# Substitutions in a nanobody against a DUF2185 domain-containing protein

Target, a DUF2185 domain-containing protein from Comamonadaceae: MTWNFLQPRNLAVITTNRVVAGENEVLHVSHDEDDGGWQFLDGAAFAEADALVVGLGRMIDSDPTLAELADLPEGFVAKRRSKSDAWVRERRV

Starting nanobody, numbered sequentially: QVQLVESGGGLVQAEGSLRLSCLVSGDTIDDKYMGWYRQAPGKQREFVARIIGDDDLKYADSVRGRFTISKDNSKKTLYLQMGSLQPEDTAVYYCRLLSGYIYWGQGTQVTVSS

In silico complex, binder last:
């Protein structure tokens, strides 16, 4: 499988316990402008205590549809209503 | 258990310098995503600088050229060298480690007087 992200597979990224447990799908992805970090979230509210840190590669291996976002620029978010819907990208204000 | 303890803050006059330290216990820091953030009274916490592994560095525009992030893997310590300090640098400075979870220190106060 081709790795299309500029970042390495072991880059630490932020997700949630619900996403890791497979309870919710990734529906919101951000590539943060300030620190360059990535977040892979289900779009529901969560507390900081629910946040988990995993490798970028683990996120892509668990959901290959995330690979489309390899070119998401810093300062952008991508959102979709379901795993079968297209991503909509927007600049975070 | 993983703990982060910041030190090195204090009161300093404008144009002065400080070096902050963040000692990590309970984990290694060699390949980690670590950074410094700060929060001034009445403002949101903001990014200052981060290091990924040994050499992938990023700085906020407001501190570039004045602050230097570094670390010593064997001492499990992250540093922030702050030079040319100005009153607007006054804040509580927090160390952050991404390692399974998001870990924060309790912060160290930096106060820059005119």

All structures and binding changes here are computed predictions, not laboratory observations.

## Step 1: Y33E

Problem: The binder's Tyr33, in CDR1, rests against target Leu11 and Ala12 and hydrogen-bonds to the backbone of target Asp35. Is predicted binding weaker or stronger with Y33E?

Solution: Much weaker. No reliable pose emerges, perhaps because the target's Asp35 repels the added negative charge. The starting design remains the current lead.

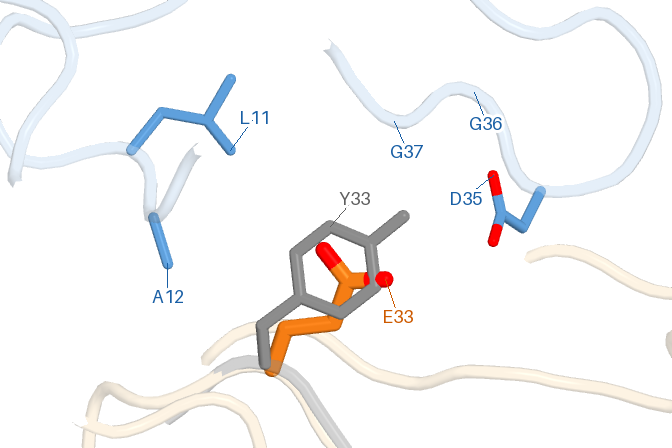
Y33E overlaid on the earlier pose, with the old side chain gray, the new one orange and target residues, including Leu11, Ala12 and Asp35, blue. These views use one predicted model apiece and draw its polar contacts as dashes; the description keeps to bonds found in a majority of the models.

## Step 2: L98I

Problem: Leu98 in CDR3 nestles against target Ala12 and Val53. Does L98I do anything to predicted binding?

Solution: Yes, it weakens it greatly, and Leu98 stays. The variant cannot be placed with confidence. Isoleucine is similarly hydrophobic but branches nearer the backbone, so shape probably matters here.

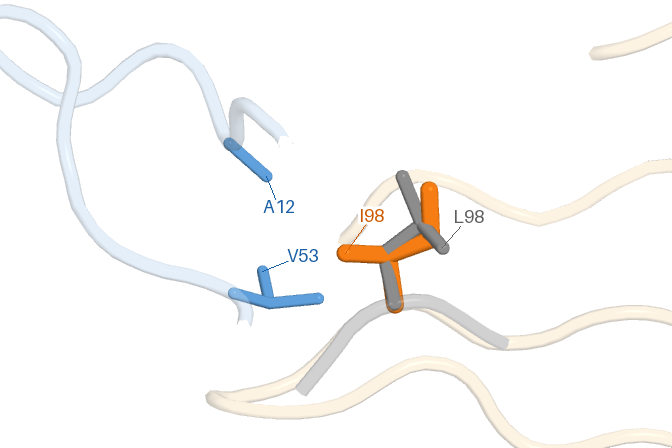
L98I overlaid on the earlier pose beside target Ala12 and Val53.

## Step 3: K58R

Problem: Lys58 in CDR2 hydrogen-bonds to the backbone of target Glu33 and Asp34, leans on Asp35 and forms a salt bridge with Glu74. With K58R, does the modelled binder hold on any differently?

Solution: Yes, it holds on better and becomes the current lead. Arginine has the same partners, so contacts alone do not explain the gain. Its broader charged group may bridge them more comfortably.

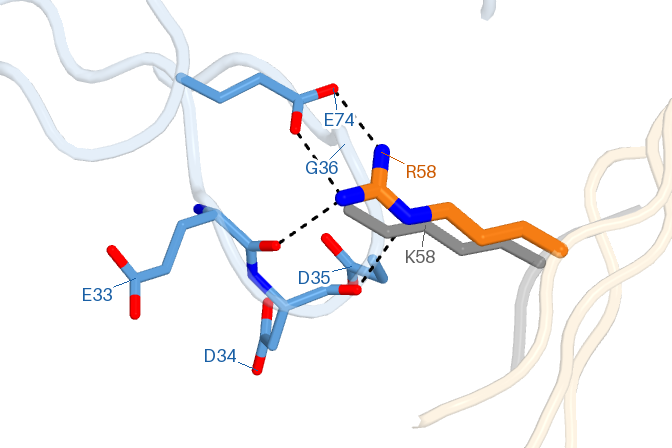
K58R with target Glu33, Asp34, Asp35 and Glu74.

## Step 4: I52V+Y101P

Problem: Ile52 in CDR2 grazes target Leu11, while Tyr101 in CDR3 lies against target Leu52. Would I52V+Y101P strengthen the predicted grip?

Solution: No, it weakens it sharply, and neither substitution is kept. The pose becomes uncertain. Proline may distort CDR3, but its effect cannot be separated from valine's.

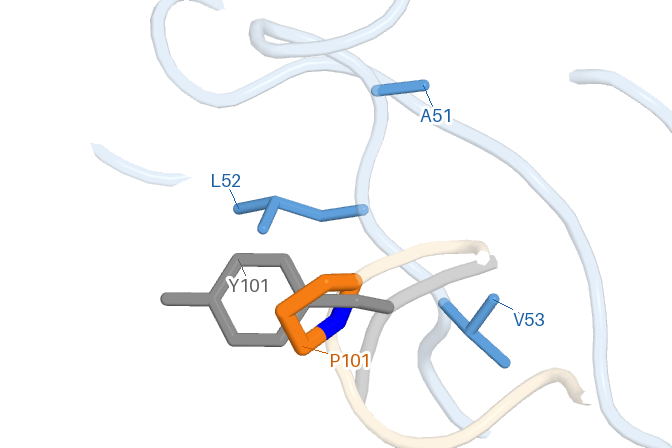
Y101P with target Ala51, Leu52 and Val53.

## Step 5: R50Y

Problem: Arg50 in CDR2 hydrogen-bonds to the backbone of target Asp35. Is the R50Y variant predicted to bind more strongly?

Solution: No, it appears to bind far more weakly, so Arg50 stays. No convincing pose is found. A rigid, neutral ring is probably a poor replacement for a flexible cation beside this acidic loop.

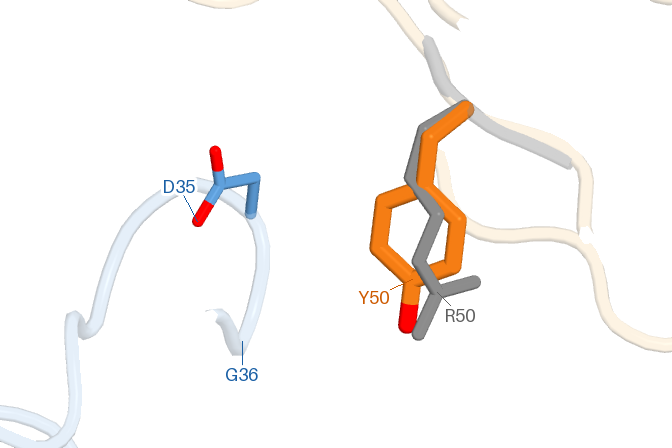
R50Y overlaid on the earlier pose near target Asp35 and Gly36.

## Step 6: Y33G+R58K

Problem: The binder's Tyr33 touches target Leu11, Ala12 and Asp35, and its Arg58 engages the acidic loop and target Glu74. Does Y33G+R58K improve predicted affinity?

Solution: No, it drops steeply, with no dependable pose, and the current lead stands. R58K merely undoes the gain of step 3, so losing the side chain at binder position 33 likely adds to the damage.

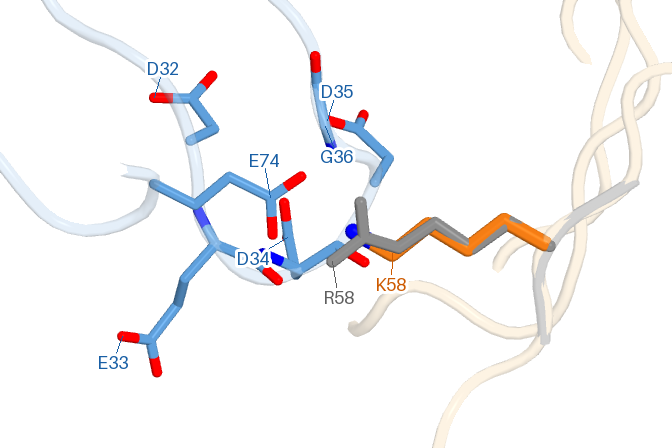
R58K overlaid on the earlier pose near target Glu33, Asp34, Asp35 and Glu74.

## Step 7: L98F

Problem: Leu98 in CDR3 sits against target Ala12 and Val53. Is computed binding weaker or stronger with L98F?

Solution: Far weaker, and leucine is retained. The binder's placement is uncertain, but together with L98I, this suggests a snug site that tolerates neither different branching nor a bulky ring.

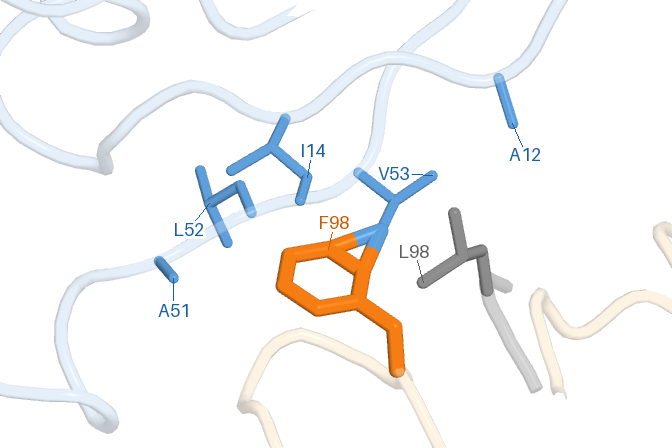
L98F with target Ala12, Ile14 and Val53.

## Step 8: Y33I+S99V

Problem: Tyr33 in CDR1 contacts target Leu11, Ala12 and Asp35, while Ser99 in CDR3 brushes target Val53. Does Y33I+S99V affect predicted binding at all?

Solution: Yes, it weakens it severely, and the pair is discarded. No trustworthy pose results. Isoleucine's side chain cannot hydrogen-bond to the acidic loop, though valine might also disturb CDR3.

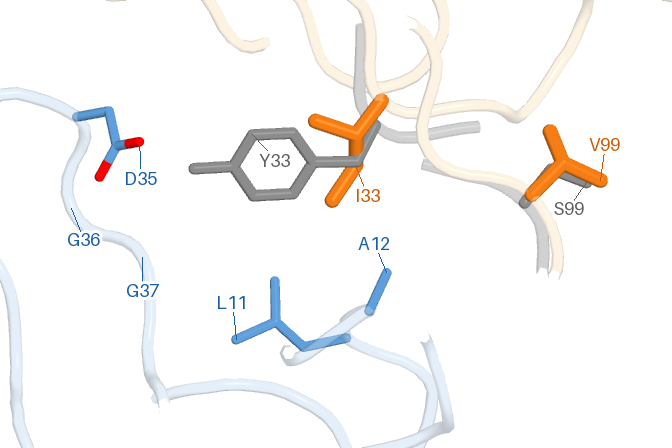
Y33I+S99V with target Leu11, Ala12 and Asp35.

## Step 9: Y101R

Problem: Tyr101 in CDR3 rests on target Leu52. If we swap in Y101R, is the binder expected to hold on differently?

Solution: Yes, it is expected to hold on better, and Y101R joins K58R in the current lead. Arg101 trades the ring's packing for a hydrogen bond to the backbone of target Ala49. Its reach, and perhaps its charge near target Glu48, may suit this spot.

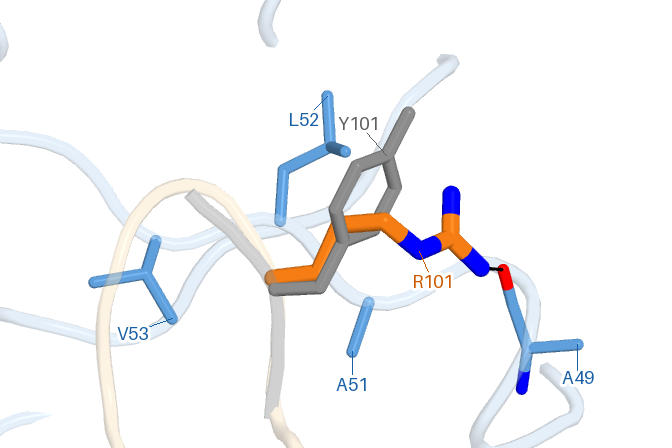
Y101R with target Ala49 and Leu52.

## Step 10: Y33K

Problem: Tyr33 in CDR1 packs against target Leu11 and Ala12 and hydrogen-bonds to the Asp35 backbone. Would Y33K strengthen the modelled grip?

Solution: Yes, it does, and Y33K enters the current lead. Lys33 forms a salt bridge with target Asp35, which seems to outweigh the lost packing. The contrast with glutamate supports a role for charge.

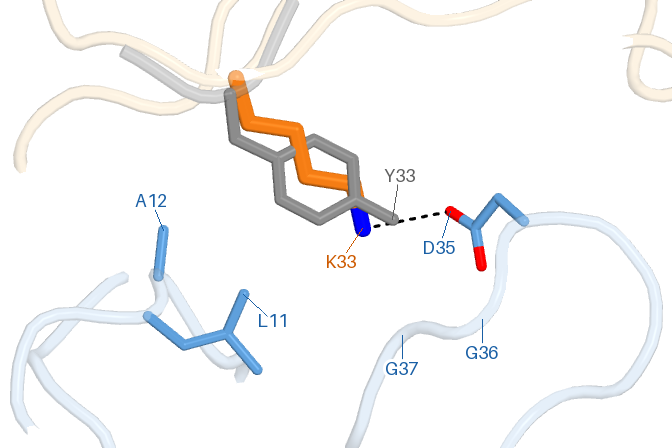
Y33K with target Leu11, Ala12 and Asp35.

## Step 11: L98G+G100I

Problem: In CDR3, Leu98 packs against target Val53, and Gly100 hydrogen-bonds to that residue, backbone to backbone. Is L98G+G100I predicted to bind more strongly?

Solution: No, it appears much weaker and is set aside. The binder adopts a different pose, in which Gly98 only skims target Glu48, while Ile100 meets target Leu41, Phe46 and Ala51 and hydrogen-bonds through its backbone to Glu48. These contacts apparently cannot replace the hold on target Val53.

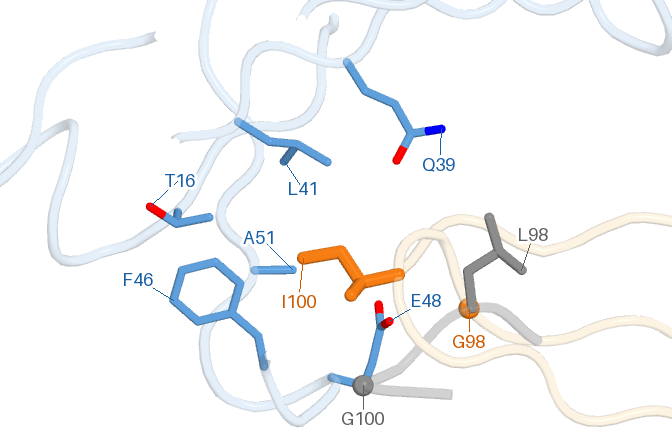
L98G+G100I, with the old binder overlaid on the new pose, near target Leu41, Phe46, Glu48 and Ala51.

## Step 12: R58Q+G100P

Problem: Arg58 in CDR2 engages the acidic loop and target Glu74, and Gly100 in CDR3 pairs with the backbone of target Val53. Does R58Q+G100P improve computed affinity?

Solution: No, it falls heavily, leaving no credible pose, and the current lead is unchanged. Glutamine cannot form a salt bridge, and proline lacks a backbone amide hydrogen. Either could be responsible.

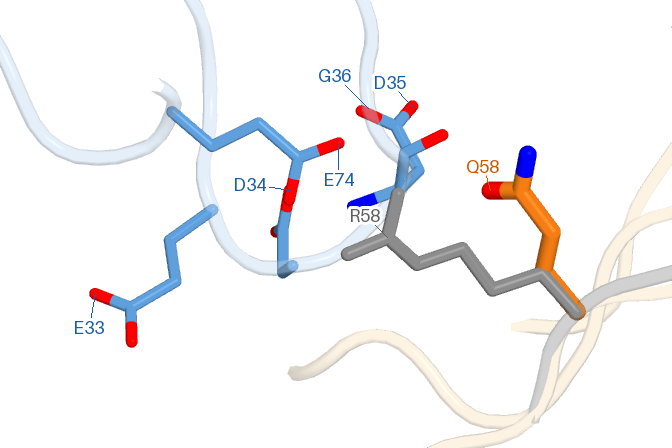
R58Q overlaid on the earlier pose near target Glu33, Asp34, Asp35 and Glu74.

## Step 13: D55S

Problem: Asp55 in CDR2 makes no lasting contact with the target. Is predicted binding weaker or stronger with D55S?

Solution: Neither. It is about the same, and Asp55 stays. Serine also has no consistent partner, which probably explains the indifference.

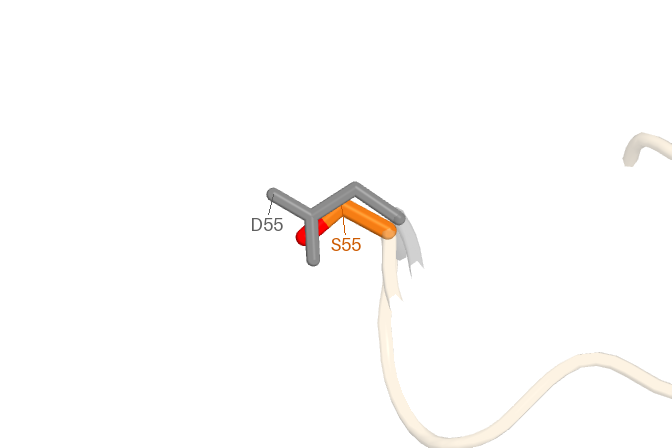
D55S, with no target residue close enough to draw.

## Step 14: R96Y+G100I

Problem: In CDR3, Arg96 forms a salt bridge with target Asp35, and Gly100 bonds to the backbone of target Val53. Does R96Y+G100I do anything to modelled binding?

Solution: Yes, it weakens it drastically, and neither substitution is kept. Tyr96 scarcely reaches target Asp35, and the binder's framework Tyr37 loses its hydrogen bond to that residue. Ile100 preserves the backbone bond, which points toward R96Y as the cause, although no variant isolates it.

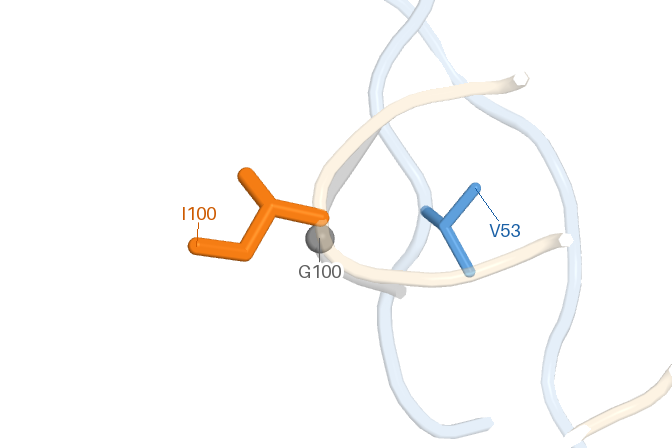
G100I with target Val53.

## Step 15: I102W

Problem: Ile102 in CDR3 fits against target Ile14 and Ala51. With I102W, does the predicted hold change?

Solution: Yes, much of it is lost, so Ile102 remains. The variant has no well-defined pose, plausibly because tryptophan is too large for this hydrophobic patch.

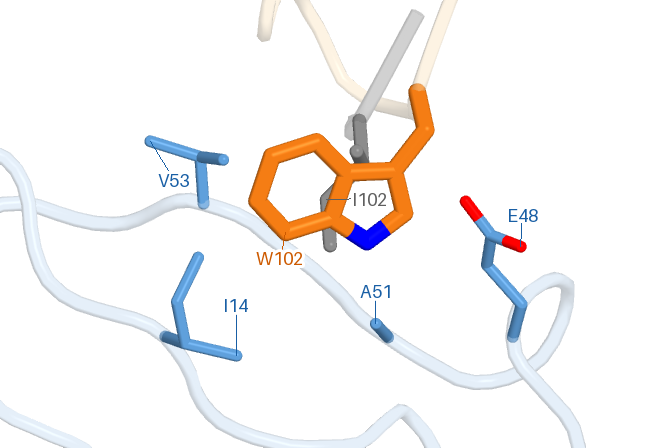
I102W with target Ile14, Glu48, Ala51 and Val53.

## Step 16: K33W+D54N

Problem: Lys33 in CDR1 forms a salt bridge with target Asp35, while Asp54 in CDR2 has no stable target partner. Would K33W+D54N strengthen the predicted grip?

Solution: Yes, it does, and both enter the current lead. Trp33 lies against target Leu11, Asp35 and Gly37, while Asn54 stays unengaged. The broad ring may more than repay the lost salt bridge, and shedding a negative charge may help against an acidic site. Neither substitution can be credited alone.

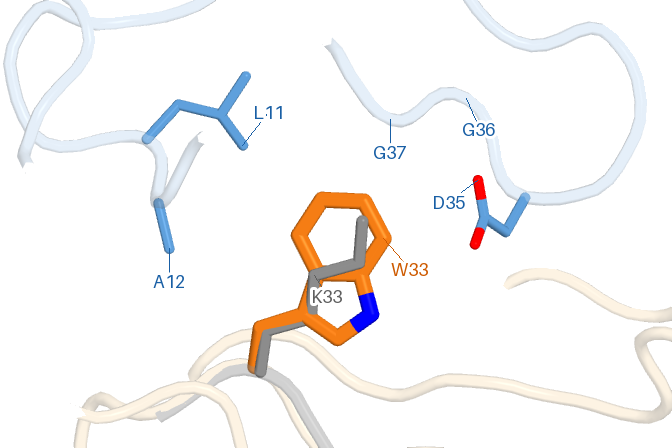
K33W with target Leu11, Asp35 and Gly37.

## Y33W+D54N+K58R+Y101R

The best design overall is predicted to bind far better than the starting nanobody, and its interface is modelled with confidence.

Its sequence: QVQLVESGGGLVQAEGSLRLSCLVSGDTIDDKWMGWYRQAPGKQREFVARIIGNDDLRYADSVRGRFTISKDNSKKTLYLQMGSLQPEDTAVYYCRLLSGRIYWGQGTQVTVSS

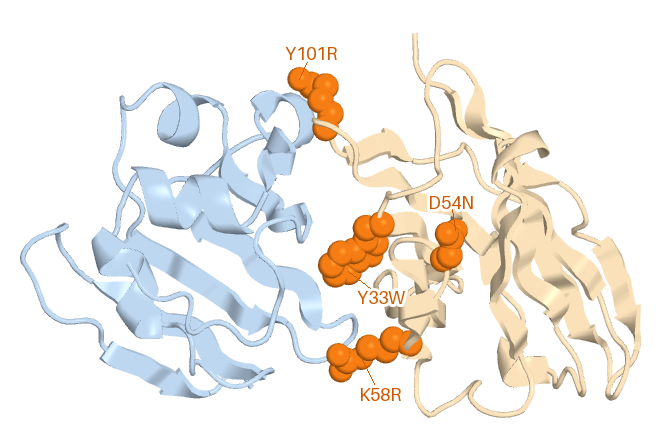
The whole final complex, with the target pale blue, the binder pale orange and side chains that differ from the start as orange spheres.

## What this target wants from a binder

The predictions favor surrounding the target's acidic loop, especially Asp35, with positive charges, hydrogen-bond donors and aromatic rings. The binder supplies Arg50, Arg58 and Arg96, supported by framework Tyr37 and Phe47. At binder position 58, which also reaches target Glu74, arginine is preferred to lysine. Position 33 accepts either lysine or a large aromatic residue, with tryptophan faring best in combination with D54N.

In CDR3, they favor a close fit: Leu98 against target Ala12 and Val53, Ile102 against target Ile14 and Ala51, and Gly100 paired with the target's backbone at Val53. Nearby, the binder's Arg101 and framework Trp104 hydrogen-bond to target Ala49 and Glu48, respectively.

They disfavor glutamate at binder position 33, tyrosine at 50, a reshaped side chain at 98 and a bulky ring at 102. Proline at 100 or 101, glycine or isoleucine at 33, and loss of charge at 58 or 96 also look risky, though that evidence comes only from paired substitutions.